Fitting a small helical binder to a cupin domain

How does a small protein hold on to a surface where aromatic rings and other nonpolar groups sit among charged side chains? Covering the nonpolar parts is generally rewarding, but any charge covered along with them gives up its water and needs a partner in return. That is the problem posed by our target, a cupin type-2 domain-containing protein from Acidimicrobiia.

The target sequence, which may be one domain of the protein, is MEARSHHPDRTYPHLAAGPDLTLIDVGPDFWATIDDRPELHTGRLVTSFEMNADWDVWEMHPKGDELILVTEGKVRFRLDDDATVAELVVEAPEYVIVPTGVWHTADAMGPARLVIITWGDGTTHRPR

The 64-residue minibinder starts as VNLEEFFRESEEREYRRDPGYLYRMYRYMMDELKRNGGSEEEKEELREEFRRFMERYEEEMRRQ

Folding the sequences together gives this model.
């Protein structure tokens, strides 16, 4: 296989057990069918996207810690562990770790870009 | 919330062009549908509507 570069918006690495990575093409059906891909019920998915506005939901990952790297701009994250709500401003090239079970959301502070590494099995959402 | 209505109202905001945003909204709507006892037919319709949004989104990005 010939080495080449990959765009993180078009191809997501999946980090499973063992030394190899799997690259997943992000076509129009990827997100609609992600729950039907049993290989994604374990391991971590590396995703990438622009962020130009506040998230409309809280998100929680019950089975693993999440890494959110801000690669451009800055973002205010809100982490709610049922005892307190922490607010963190994260500016490129910094990252934050969202612990397992912690609800989190994000506020835009201008245009930003994120790379997120998520153990996605069981992820749930609620309104903000 | 109807995805077509939500997408239309969000087109004047820049985040409507972010697949991750669309996915989070779709997952929230699917979770809500399941919580409210939605049928398999209703779930499939939501999935198809989201797929059509993603196809339209990608087509618009190619034209711009």
């Amino acid at each position: 296989m010939e080495a080449r570069s990959h765009h993180p918006d078009r191809t997501y690495p999946h980090l499973a057990a063992g030394p190899d990575l799997t690259l997943i093409d992000v076509g129009p059906d990827f997100w609609a069918t992600i729950d039907d891909r049993p290989e994604l019920h374990t391991g971590r998915l590396v995703t990438s996207f622009e962020m130009n506005a506040d998230w409309d939901v809280w998100e929680m990952h019950p089975k693993g810690d999440e890494l959110i790297l801000v690669t451009e701009g800055k973002v205010r994250f809100r982490l709610d562990d049922d005892a307190t709500v922490a607010e963190l401003v994260v500016e490129a090239p910094e990252y934050v770790i969202v612990p397992t079970g912690v609800w989190h959301t994000a506020d835009a502070m201008g245009p930003a870009r994120l790379v997120i590494i998520t153990w996605g099995d069981g992820t749930t959402h609620r309104p903000r | 919330v109807n995805l077509e209505e939500f997408f239309r109202e969000s087109e004047e905001r820049e985040y409507r062009r972010d697949p991750g945003y669309l996915y989070r909204m779709y997952r929230y709507m699917m979770d809500e549908l399941k919580r409210n006892g939605g049928s398999e037919e209703e779930k499939e319709e939501l999935r198809e509507e989201f797929r059509r949004f993603m196809e339209r989104y990608e087509e618009e990005m190619r034209r711009q």

Every structure and every effect of a change described here is inferred by computation, and none is measured. Each design is built on the best so far, the incumbent, and compared with it. Changes are always to the binder. The starting sequence cannot be placed reliably on the target, so while it is the incumbent we cannot say what the residues being replaced touch.

What happens with Asp31Gly/Arg51Met, which removes an acid from the binder's second helix and a base from its third? The predicted effect is negative, and the placement stays uncertain. Glycine tends to loosen a helix, which may contribute, but the two changes cannot be judged separately.

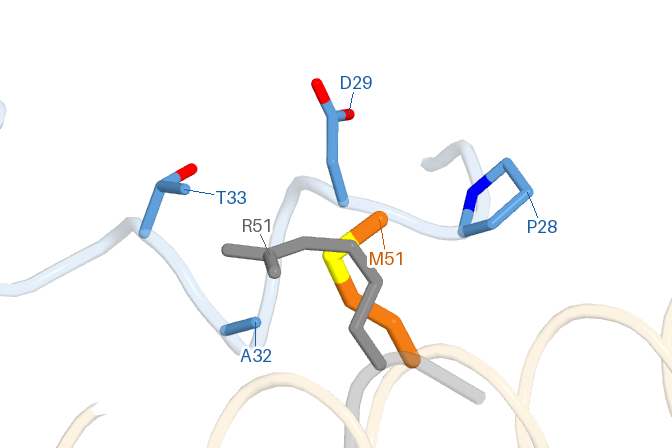
Arg51Met beside target Pro28, Asp29, Ala32 and Thr33, with the old side chain in gray, the new one in orange and the target's residues in blue, as in all close-ups. Only one of the repeated predictions is pictured each time, with dashes for its possible hydrogen bonds; the text goes by what most predictions agree on, which may be fewer bonds.

How about Gly20Thr/Arg51His, a branched side chain in the second helix and a small polar ring in the third? Here the predicted effect is neutral. Neither new residue has dependable contacts, and the incumbent stays.

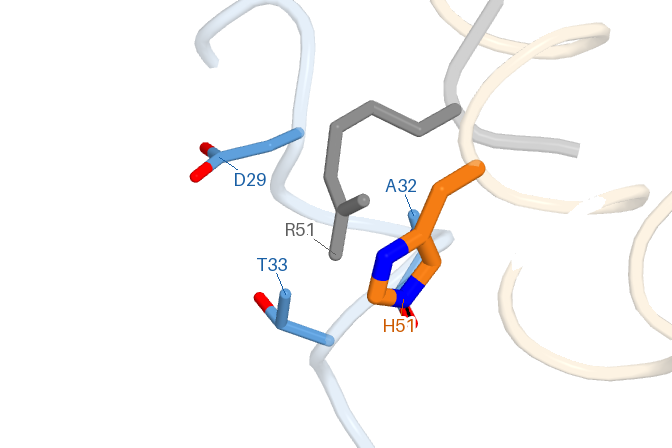
Arg51His with target Asp29, Ala32 and Thr33.

What does Tyr23His/Glu55Leu do, shrinking a ring in the second helix and replacing an acid in the third with hydrocarbon? It makes essentially no predicted difference. Leucine offers more nonpolar surface, yet the binder still has no settled position.

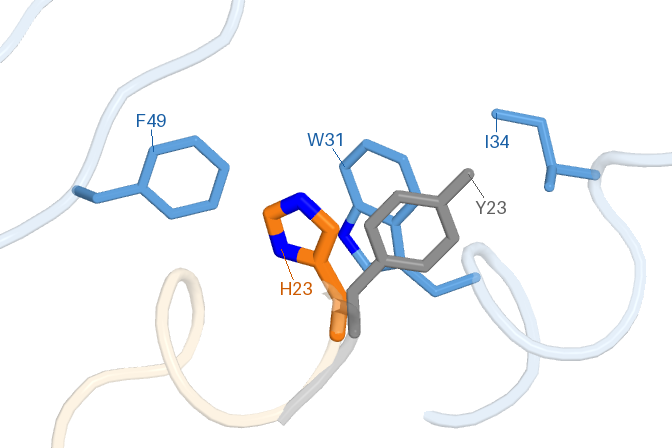
Tyr23His with target Trp31, Ile34 and Phe49.

Suppose we try Glu14Arg/Arg47Tyr, reversing a charge in the loop before the second helix and putting a ring in the third? This pair has a negative predicted effect. With the complex uncertain before and after, no contact explains the decline.

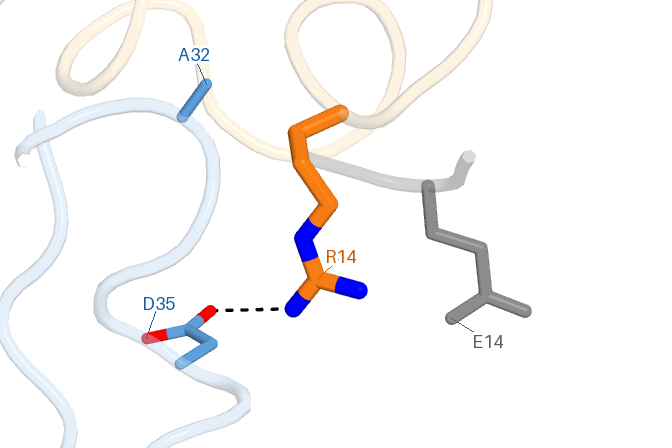
Glu14Arg with target Ala32 and Asp35, the old binder laid onto the new pose.

And Tyr15Ala/Arg47Lys, which strips a ring from that loop and swaps one base for another in the third helix? The prediction is about level with the incumbent. The binder remains unplaced, so this says little about what either position could offer in a formed interface.

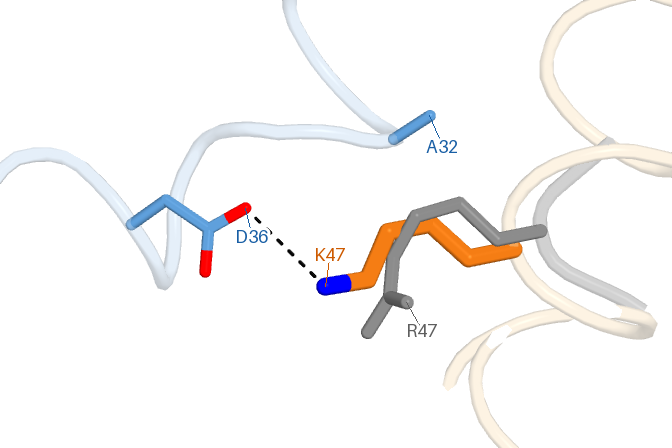
Arg47Lys with target Ala32 and Asp36.

What if the loop's charge reversal accompanies a nonpolar residue late in the third helix, in Glu14Arg/Glu58Ile? The predicted effect is negligible, with no trustworthy arrangement. Arg14 has now appeared in both a poorer design and an equal one, so its companion change seems to matter.

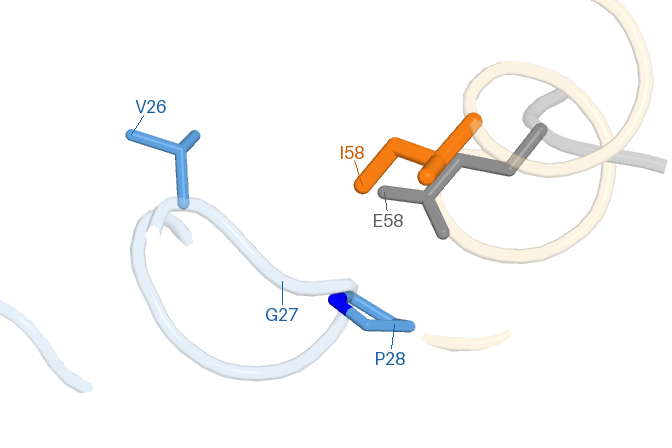
Glu58Ile with target Val26, Gly27 and Pro28.

How does Phe50Lys/Glu58Phe fare, taking a ring from the middle of the third helix and adding one two turns later? The effect is predicted to be negative. Charging a nonpolar position could be costly, though there are no reliable contacts to test that idea against.

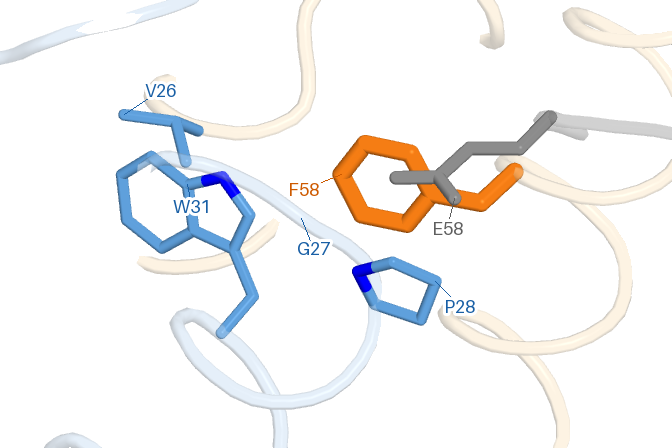
Glu58Phe with target Val26, Gly27, Pro28 and Trp31.

What about Tyr28Met/Phe50Tyr, a flexible chain for a ring in the second helix and an added hydroxyl in the third? The predicted effect is neither positive nor negative. Both positions stay largely nonpolar, and the binder's location stays in doubt.

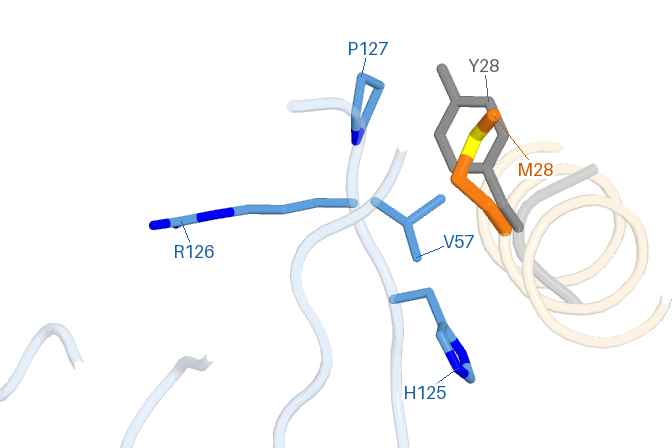
Tyr28Met with target Val57, His125, Arg126 and Pro127.

What comes of Glu14Tyr/Glu58Lys, which trades the loop's acid for a ring and reverses a charge in the third helix? A negative effect is predicted, with no firm contacts to account for it. The target carries many acids, but making the binder more positive does not help in this design. The starting sequence remains the incumbent.

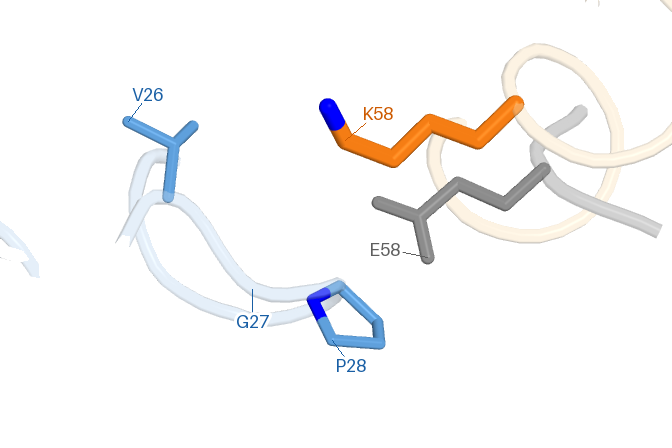
Glu58Lys with target Val26, Gly27 and Pro28.

Where does Arg47Ala/Glu55Gln take us, removing one charge of each sign from the third helix? The predicted effect is close to nil. The net charge is the same, the placement is still unreliable, and neither change is kept.

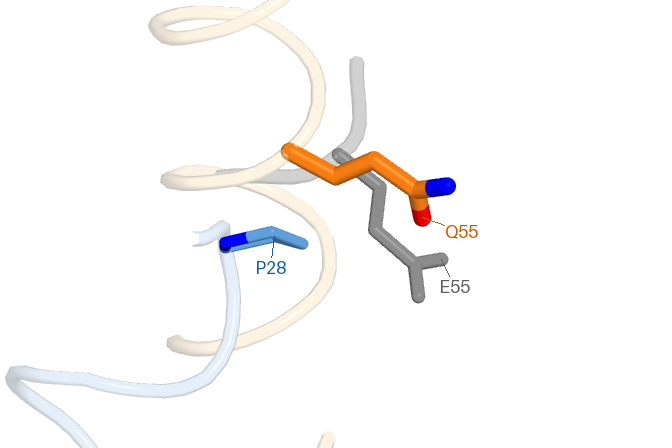
Glu55Gln with target Pro28.

And what of Arg51Ile/Arg56Glu, replacing two arginines in the third helix with a branched hydrocarbon and an acid? The predicted effect is strongly positive, and this becomes the incumbent. The binder now has a credible position, with Ile51 resting against Asp29 and Ala32 in a target helix, while Glu56 makes no consistent contact with the target.

A compact nonpolar side chain plausibly fits that helix well. Being nonpolar is not a guarantee, however, since methionine at 51 brought no gain alongside Asp31Gly. Glu56 could also act indirectly, through the binder's own helix or charge, so the credit belongs to the pair.

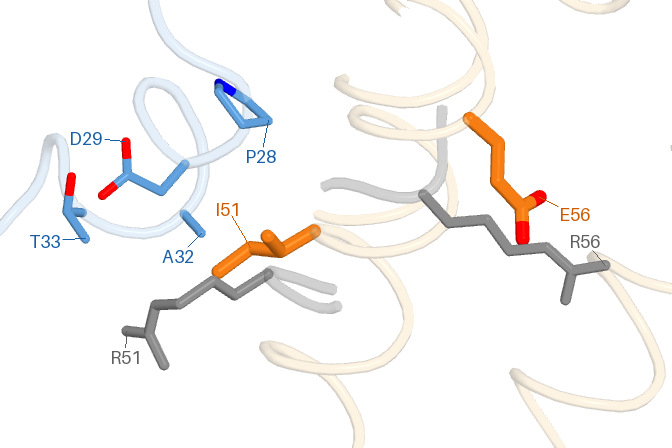
Arg51Ile/Arg56Glu with target Pro28, Asp29, Ala32 and Thr33.

In the second helix, binder Tyr23 lies against target Trp31, and binder Asp31 only grazes target Thr124. What does Tyr23Lys/Asp31Glu do? Its predicted effect is positive, and both changes are carried forward. Lys23 keeps the contact with Trp31 and also reaches target Phe49. Glu31 packs against target Thr124 and His125 and hydrogen bonds to both, including the backbone of His125.

Glutamate's extra carbon probably brings the acid within reach of that strand, while lysine's long stem can lie along aromatic rings. Neither contribution is isolated. Elsewhere, binder Arg24 gives up a salt bridge with target Glu59 and settles against Val57, and binder Tyr57 stops packing on target Glu50.

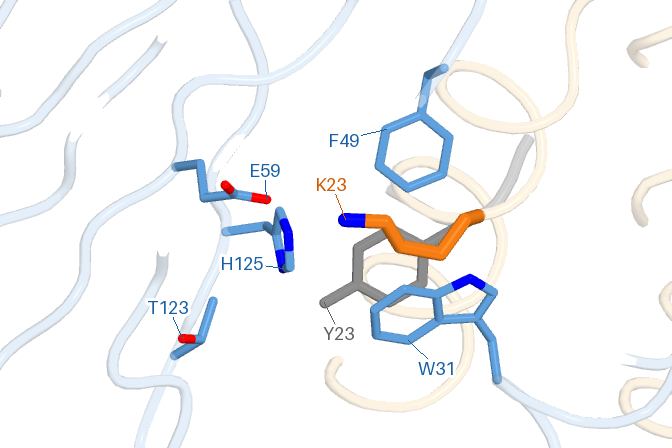
Tyr23Lys with target Trp31, Phe49, Glu59, Thr123 and His125.

Binder Pro19, at the start of the second helix, brushes target Phe49, and binder Arg47 rests on target Ala32. What follows from Pro19Glu/Arg47Lys? The predicted effect comes out negative, so the incumbent holds. Glu19 makes fuller contact with Phe49, but Lys47 only skims target Ala32 and Asp36. Losing arginine's broader cover of Ala32 is a possible cause, although the same swap showed no cost in an earlier, unplaced design.

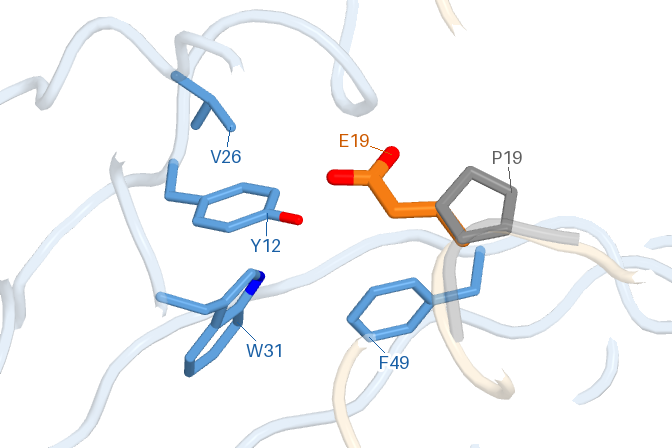
Pro19Glu with target Tyr12, Val26, Trp31 and Phe49.

Binder Gly20 has a glancing contact with target Phe49, and binder Phe50 sits on target Trp31 and Ala32. How does Gly20Ala/Phe50Glu compare? The predicted effect is strongly negative, and the binder no longer has a reliable position. Glutamate presumably puts a charge where a ring covered nonpolar surface. That fits the earlier designs, where lysine at 50 accompanied a decline and tyrosine did not. Still, the added methyl at 20 could crowd the interface and share the blame.

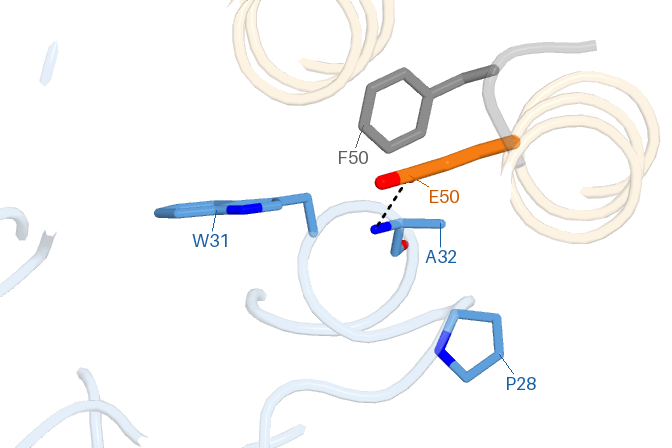
Phe50Glu with target Pro28, Trp31 and Ala32.

In the third helix, binder Glu44 has no regular partner on the target, while Glu58 leans on target Pro28. What is the result of Glu44Lys/Glu58Met? The predicted effect is roughly neutral, and the incumbent stays. Lys44 also finds no partner, and Met58 spreads across target Val26, Gly27 and Pro28. Meanwhile target Glu50 loses its packing with binder Asp18 and its hydrogen bond with binder Tyr57. The gains and losses may simply cancel.

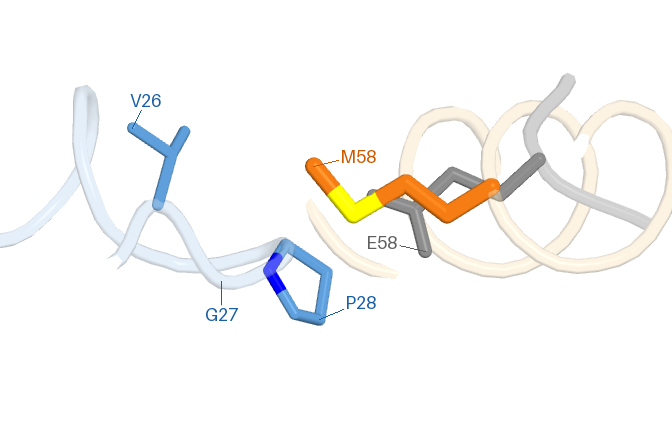
Glu58Met with target Val26, Gly27 and Pro28.

Binder Arg27, in the second helix, forms a salt bridge with target Asp35, hydrogen bonds to the backbone of Trp31 and packs against His125. Binder Pro19 still brushes Phe49, and Glu58 still leans on Pro28. What do you expect of Pro19Glu/Arg27Met/Glu58Met? Together they have a positive predicted effect, and all three are kept. Glu19 forms a salt bridge with target Arg10 and packs on Phe49. Met27 gives up arginine's polar bonds and lies against target Trp31 and His125. Met58 covers target Arg10, Gly27 and Pro28, while binder Tyr57 again loses its hydrogen bond to target Glu50.

Methionine's flexible, uncharged chain may suit those two rings better than a charge that must shed water. Since Glu19 and Met58 each appeared before without a gain, it is tempting to credit Met27. But their companion changes differed, and both now meet Arg10, so they may work together.

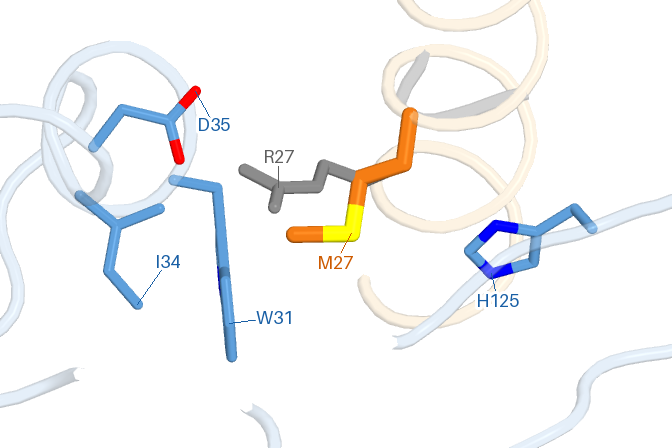
Arg27Met with target Trp31, Ile34, Asp35 and His125.

This design is the best overall, with a confidently modelled interface and a strongly positive predicted effect relative to the start. It carries Pro19Glu/Tyr23Lys/Arg27Met/Asp31Glu/Arg51Ile/Arg56Glu/Glu58Met.

Its sequence is VNLEEFFRESEEREYRRDEGYLKRMYMYMMEELKRNGGSEEEKEELREEFIRFMEEYMEEMRRQ

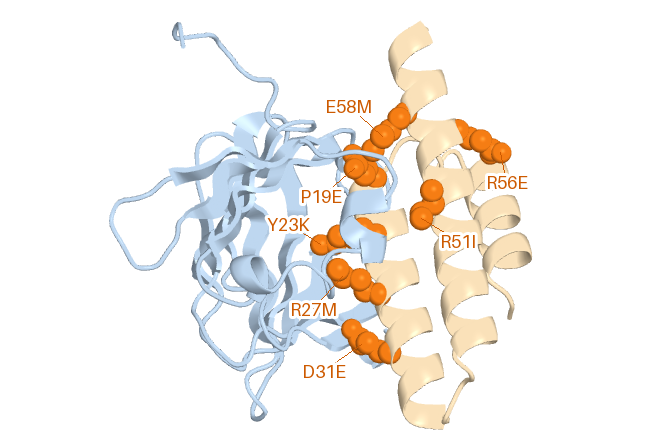
The whole final complex, with the target in pale blue, the binder in pale orange and the side chains that differ from the start as orange spheres.

So what does this target want from a binder? The predictions favor mostly nonpolar cover for its Pro28, Trp31 and Ala32. On the binder, that means an aromatic ring at 50, a compact branched side chain at 51 and flexible methionines at 27 and 58. Lys23, Tyr26, Arg47, Met54 and Glu55 complete that cover, while Arg24 and Tyr28 lie on target Val57.

Around this patch, the predictions favor polar groups that reach a partner: binder Glu31 to target Thr124 and His125, Glu19 to Arg10, Lys34 to Asp35, Tyr21 to Asp56, and Asp18 to the backbone of Asn52. They argue against a charge at binder position 50 and, more tentatively, against lysine in place of Arg47. Because every change was made alongside another, these are preferences inferred from combinations, and whether any of the designs really binds is unknown.